Student: What is the target, and where is its site?

Tutor: It is MarR from Bacillales, a regulatory protein, possibly just one domain of it. The site spans helices, strands and loops.

Student: The target sequence is: MTPSTSTRLLDLLSERNDQVRRMSEKSWNEQSDIQLSNSEWYILATLYQSKRTIAEVTRSVHISRQAIHKLIKNLESKALVLVTDHPQNRKDKCIELTSLGHTCYEQNETLKAQLEQRIQESIGQEAFEQLKTILRLDWKL

The starting binder, a 66-residue minibinder, is: SLDEKRRAFRRALREILRELRRRRGRDRGDRIREFRAYAAAFDYNFARGNYRLAERIFDHAAELLQ

Computed backbone of the complex, before any changes:
């Protein structure tokens, strides 16, 4: 993929995000028979370290409740999550990662770290850290 | 073969359930729930022809039995 010729920041960000996402998906697909969408990865990240209710997951993501239920069913079918009844509230269900879900999340984090190391090697440590610092700033949007 | 893996998975489930019934403790329920989730996901994918995923799920569950 050649570098962008655009001078507009928003186009540069969009093009780099697309590139990084495609590389991450390729790396994951080369080592795993378990396919996950970006939304499914986000749900795994939300559940890492703690189980949550479906209500809590719904509030943490910007997608509809219907889409959340579909995503959770897909994750269940992949053996990545457990869904159980809430012990105190029968209207809620609890979701937690299985050990396979934990393993997938950690493996993908390792792959992302490897991709970041490649970026750091290409642009240099100083530029890499400055870019991260800029991205963490509040842009007042 | 996939049929052999399916039968081995069912045997492993029965052995885990038998061992958990002989033991006393709270963590028995957690292991049963997770293993049931693997069994259900295995059967779901096997029935739909997703054999690579079914095998990956079985292999992971077999590692947990050790």
């Amino acid at each position: 993929m050649t570098p962008s010729t655009s001078t507009r920041l928003l186009d540069l960000l969009s093009e780099r995000n697309d590139q990084v996402r495609r590389m991450s998906e390729k790396s994951w697909n080369e080592q795993s028979d378990i396919q996950l969408s970006n939304s499914e990865w986000y749900i795994l990240a939300t559940l890492y370290q703690s189980k949550r209710t479906i209500a809590e997951v719904t509030r943490s993501v910007h997608i509809s409740r219907q889409a959340i239920h579909k995503l959770i069913k897909n994750l269940e079918s992949k053996a990545l999550v457990l869904v159980t009844d809430h012990p105190q509230n029968r209207k809620d269900k609890c979701i937690e990662l299985t050990s396979l879900g934990h393993t997938c999340y950690e493996q993908n984090e390792t792959l992302k770290a490897q991709l970041e190391q490649r970026i750091q090697e290409s642009i240099g440590q100083e530029a890499f850290e400055q870019l991260k610092t800029i991205l963490r700033l509040d842009w007042k949007l | 073969s996939l049929d052999e893996k399916r039968r081995a998975f069912r045997r492993a489930l029965r052995e885990i359930l038998r061992e958990l019934r002989r033991r006393r403790g709270r963590d028995r329920g957690d292991r049963i729930r997770e293993f049931r989730a693997y069994a259900a996901a295995f059967d779901y994918n096997f029935a739909r022809g997703n054999y690579r995923l079914a095998e990956r799920i079985f292999d992971h569950a077999a590692e947990l039995l050790q």

How are changes to the binder judged?

Tutor: Each design is compared with the current lead, initially the starting binder. All structures and outcomes are computed, not measured.

Student: What are tyrosine 44 to glutamine and leucine 53 to lysine likely to do to binding?

Tutor: Likely diminish it greatly. In the lead, Tyr44 on helix 2 rests against target Ser77, and Leu53 on helix 3 against target Ile34 and Lys78. The variant has no reliable placement. Lysine may suit that greasy, positively charged spot poorly, but either change could be responsible.

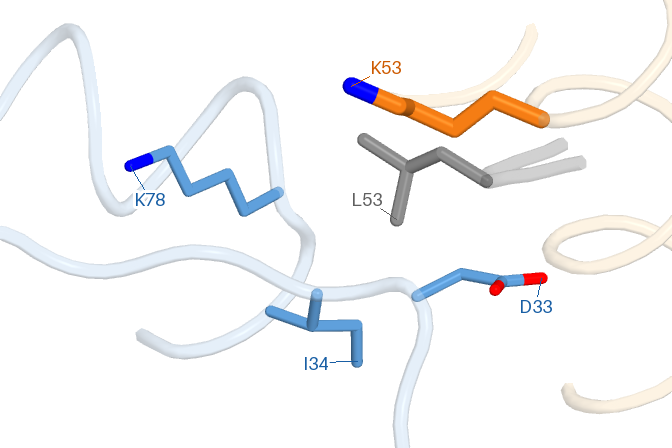
Leucine 53 to lysine near target Asp33, Ile34 and Lys78, with the old side chain gray, the new orange and target residues blue. Only one of the repeated predictions is pictured each time, with dashes for its possible hydrogen bonds; the description keeps to bonds found in a majority of the models.

Student: What do arginine 52 to glutamate and arginine 56 to tryptophan do to affinity?

Tutor: Reduce it, in the prediction. Position 52 loses its salt bridge to target Asp33. Trp56 reaches beyond target Ile34 to Asp33 and Leu100, but binder Tyr38 and His60 each lose a hydrogen bond to target Ser99.

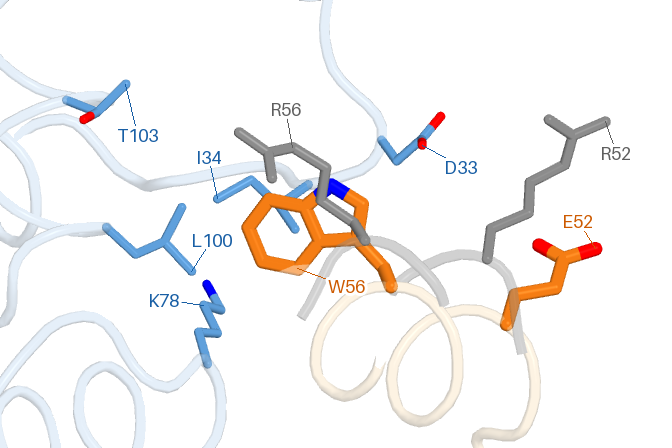
Arginine 52 to glutamate and arginine 56 to tryptophan near target Asp33, Ile34 and Leu100.

Student: How does arginine 52 to glutamate fare with arginine 56 to threonine?

Tutor: About equally with the current lead, as modelled. Glu52 sits beside target Asp33 despite their like charges, and Thr56 keeps the Ile34 contact. Only position 56 differs from the previous design, so tryptophan's bulk is the probable problem there.

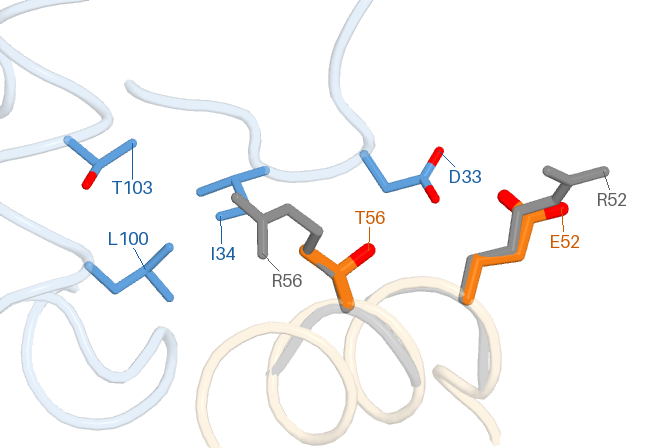
Arginine 52 to glutamate and arginine 56 to threonine near target Asp33 and Ile34.

Student: Characterise the effect of glutamate 19 to arginine with histidine 60 to phenylalanine.

Tutor: Favourable: predicted binding improves, and this becomes the current lead. Position 19, on helix 1, makes no lasting target contact either way. On helix 3, Phe60 gives up histidine's hydrogen bonds but lies against target Ser99, Leu100 and now Thr103, while binder Arg56 leaves Ile34. Broader nonpolar packing plausibly helps, though neither change is isolated.

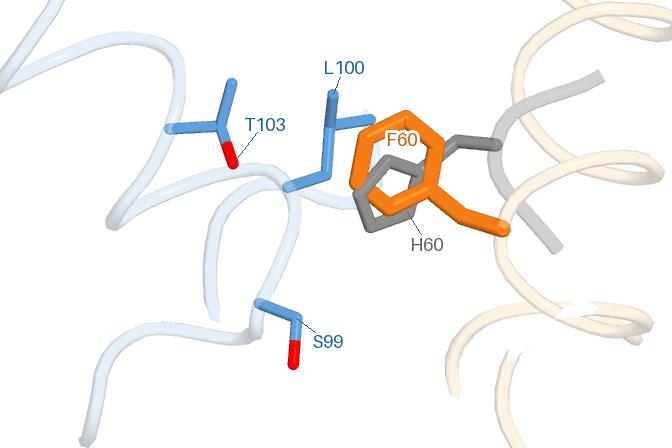
Histidine 60 to phenylalanine near target Ser99, Leu100 and Thr103.

Student: Is binding lost with glutamate 34 to alanine and leucine 53 to methionine?

Tutor: Yes, predicted binding declines sharply, with no dependable pose. Binder Glu34, on helix 2, hydrogen-bonds to the side chain and backbone of target Ser99, which alanine's methyl group cannot do. Methionine may also fit target Ile34 less well than leucine.

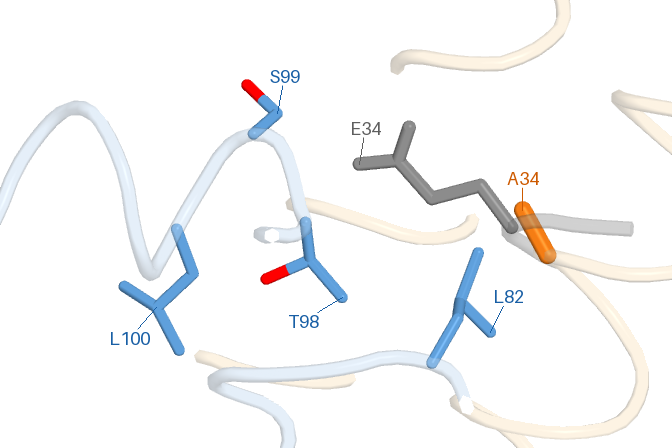
Glutamate 34 to alanine near target Leu82, Thr98 and Ser99.

Student: What are tyrosine 44 to arginine and arginine 56 to phenylalanine likely to do?

Tutor: Likely diminish binding. Arg44 still touches target Ser77, and Phe56 adds Ile34 to arginine's Leu100 contact, while binder Glu34 slips off target Leu82. These contacts do not clearly explain the decline.

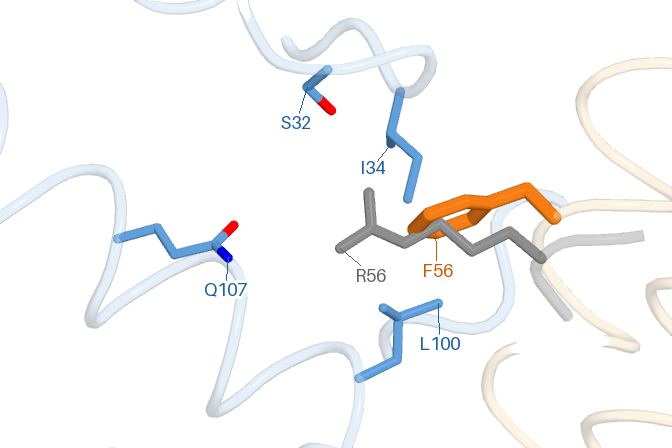
Arginine 56 to phenylalanine near target Ile34 and Leu100.

Student: What do tyrosine 38 to lysine and phenylalanine 60 to leucine do to affinity?

Tutor: Reduce it greatly, the prediction says, leaving the binder's position uncertain. Tyr38, on helix 2, covers target Ala79 and Thr98 and hydrogen-bonds to the backbone of Ser99 and Leu100. Flexible, charged lysine is probably a poor substitute, though Phe60's neighbouring ring is gone too.

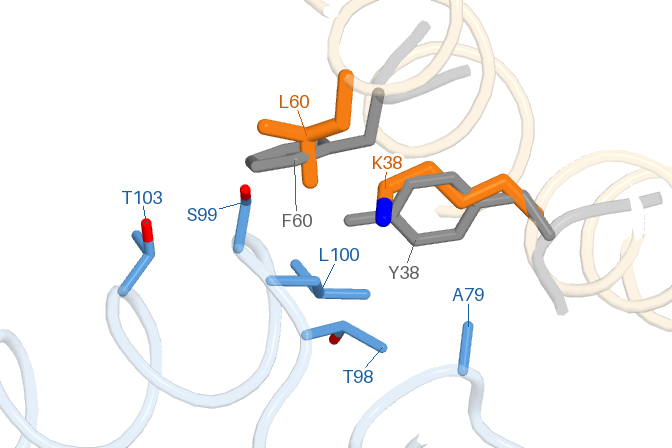
Tyrosine 38 to lysine and phenylalanine 60 to leucine near target Ala79, Thr98, Ser99 and Leu100.

Student: How does tyrosine 44 to tryptophan with arginine 52 to glutamine fare?

Tutor: Far worse in the prediction, with no trustworthy pose. Glutamine cannot form the salt bridge to target Asp33, but an earlier design tolerates that loss. Suspicion therefore falls on the larger ring beside target Ser77.

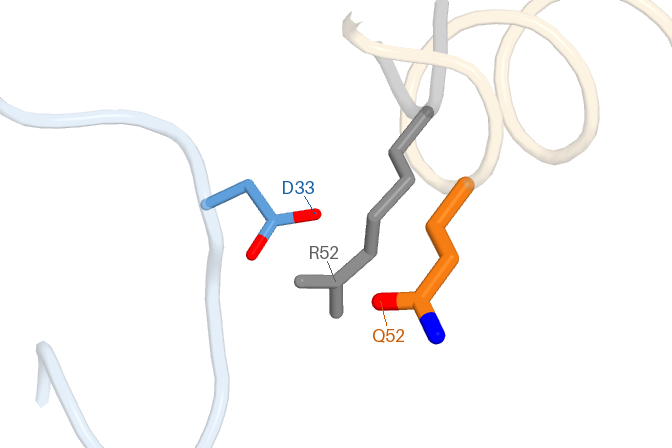
Arginine 52 to glutamine near target Asp33.

Student: Characterise the effect of glutamate 34 to aspartate with arginine 52 to isoleucine.

Tutor: Neutral: predicted binding is about the same, and the lead stays. The shorter Asp34 keeps both hydrogen bonds to target Ser99, while Ile52 leaves Asp33. The binder shifts, and its Arg33 gains a salt bridge to target Glu96, which may compensate.

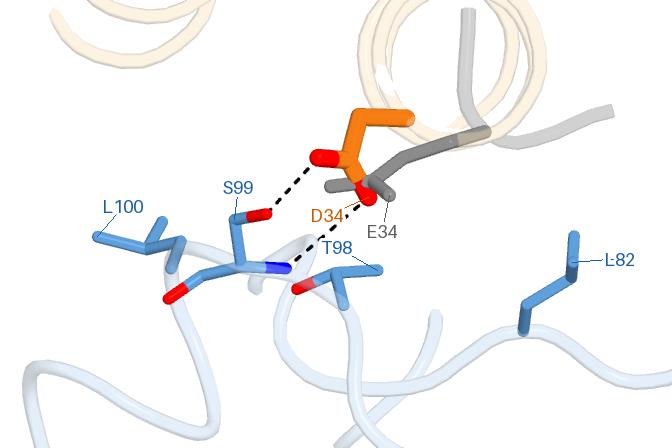
Glutamate 34 to aspartate near target Thr98 and Ser99.

Student: Is binding lost with leucine 13 to phenylalanine and arginine 33 to proline?

Tutor: No, a gain is predicted, making this the current lead. Position 13, on helix 1, has no lasting target contact, and Pro33 only grazes target Leu82 and Thr84, as arginine does. Binder Ala37 now meets Leu82. Either change might subtly reshape the binder, but the contacts cannot assign credit.

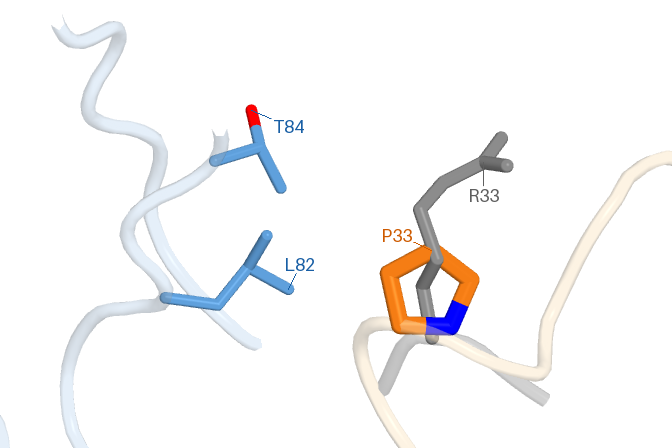
Arginine 33 to proline near target Leu82 and Thr84.

Student: What are alanine 41 to glutamate and arginine 56 to tyrosine likely to do?

Tutor: Likely diminish binding greatly, and no convincing pose emerges. Ala41, on helix 2, sits against target Ala79, where a longer, charged side chain may not fit. Tyrosine also puts a ring where Arg56 meets target Leu100, so the cause is unresolved.

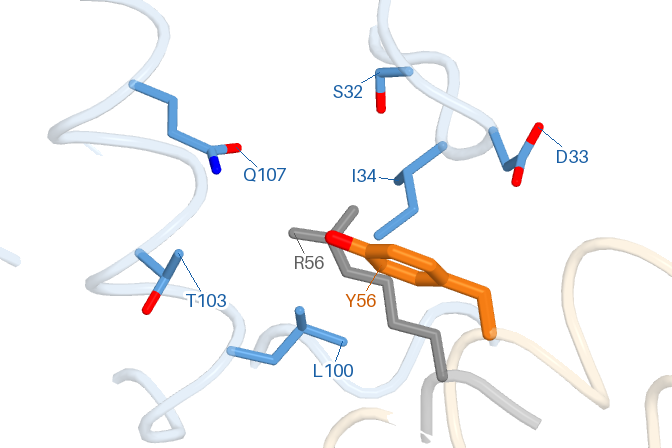
Arginine 56 to tyrosine near target Ile34 and Leu100.

Student: What do arginine 36 to leucine and aspartate 59 to arginine do to affinity?

Tutor: Leave it about the same, as predicted, so the lead stays. Neither position, on helices 2 and 3 respectively, holds a target contact before or after, which probably explains the tolerance.

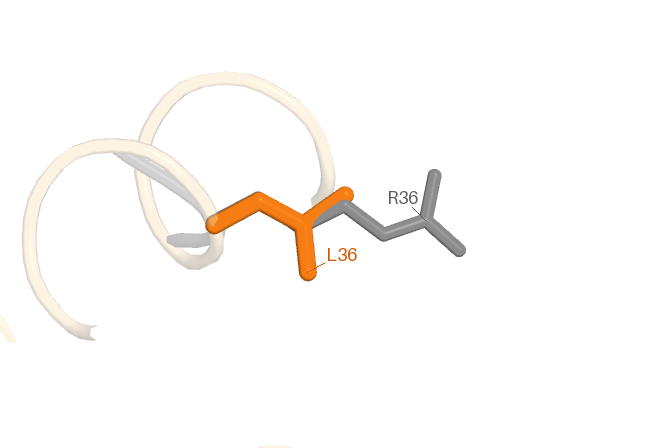
Arginine 36 to leucine, with no target residue close enough to draw.

Student: How does glutamate 34 to proline with arginine 56 to tyrosine fare?

Tutor: Far worse, as modelled. Pro34 still touches target Leu82 but loses Thr98 and the Ser99 hydrogen bonds, and proline may distort the helix here. Tyr56 adds an Ile34 contact, yet every design with a ring at 56 falls behind.

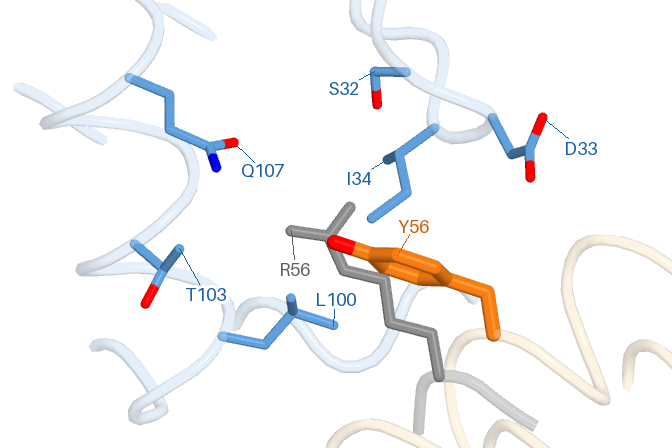
Arginine 56 to tyrosine near target Asp33, Ile34 and Leu100.

Student: Characterise the effect of tyrosine 38 to isoleucine with arginine 56 to serine.

Tutor: Unfavourable: predicted binding suffers badly. Ile38 merely brushes target Ala79 and lacks tyrosine's hydrogen bonds, and binder Phe60 loses target Thr103. Ser56 trades Leu100 for a hydrogen bond to Asp33. Since the similar threonine is tolerated at 56, losing Tyr38 is the likelier cause.

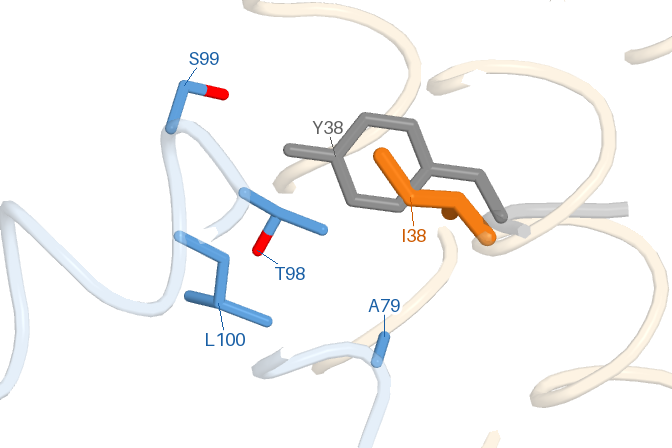
Tyrosine 38 to isoleucine near target Ala79, Thr98, Ser99 and Leu100.

Student: Is binding lost with alanine 37 to histidine and phenylalanine 60 to leucine?

Tutor: Yes, predicted binding declines steeply. His37 keeps alanine's contact with target Leu82, and Leu60 exchanges Thr103 for Thr98. Binder Glu34 loses its Ser99 hydrogen bonds, although binder Glu63 gains one. Crowding from histidine or the smaller leucine could be responsible.

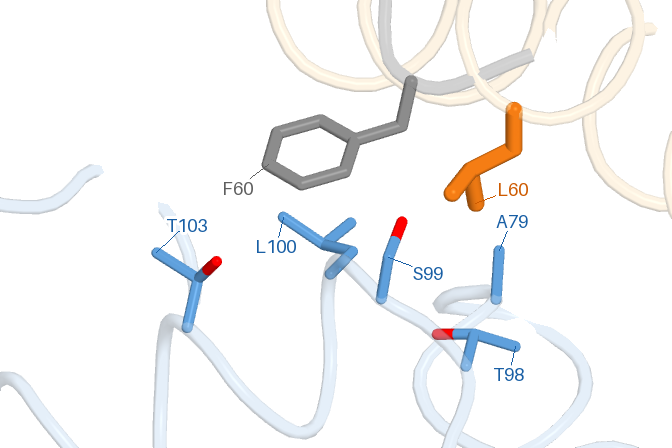
Phenylalanine 60 to leucine near target Thr98, Ser99, Leu100 and Thr103.

Student: What are glutamate 34 to leucine and alanine 41 to glutamate likely to do?

Tutor: Likely diminish binding greatly, with no reliable placement. Leucine's side chain cannot hydrogen-bond to target Ser99, and glutamate again brings charge to the close contact with target Ala79. Either could suffice.

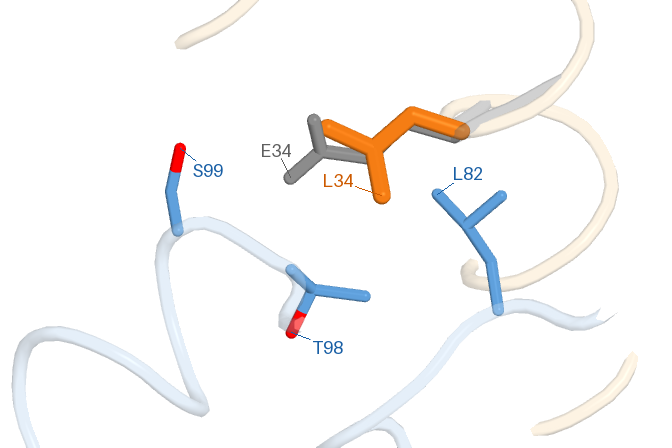
Glutamate 34 to leucine, laid onto the earlier design's pose, near target Leu82, Thr98 and Ser99.

Student: Which design is best overall?

Tutor: The one combining glutamate 19 to arginine, histidine 60 to phenylalanine, leucine 13 to phenylalanine and arginine 33 to proline. It is predicted to bind far better than the start, with a confidently modelled interface.

Its sequence is: SLDEKRRAFRRAFREILRRLRRRRGRDRGDRIPEFRAYAAAFDYNFARGNYRLAERIFDFAAELLQ

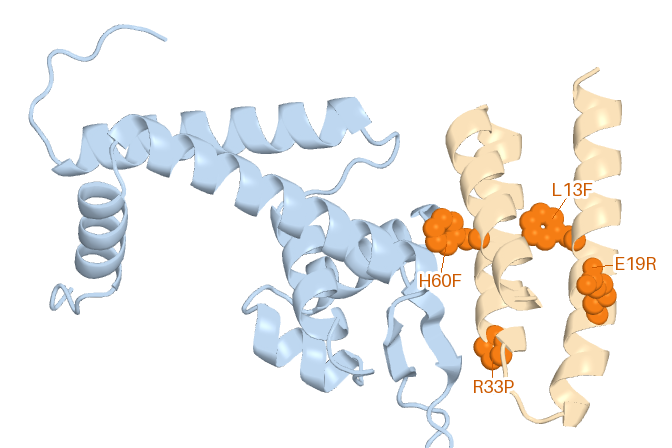
The whole final complex, with the target pale blue, the binder pale orange and side chains that differ from the start as orange spheres.

Student: What does this target want from a binder?

Tutor: Binder helices 2 and 3 carry the interface, though paired changes make individual preferences inferences. Around target Thr98 to Thr103, the predictions favour an acidic side chain at 34 to hydrogen-bond with Ser99, tyrosine at 38 for packing and backbone hydrogen bonds, and phenylalanine at 60. They favour small alanines at 37 and 41, against target Leu82 and Ala79, plus Tyr44 beside target Ser77 and Leu53 against target Ile34. Binder Asn45 and Ile57 also make contacts, but are never varied.

The salt bridge from binder Arg52 appears dispensable, and positions 36 and 59 tolerate change. The predictions argue against nonpolar residues at 34, glutamate at 41, aromatic rings at 56 and giving up the rings at 38 or 60.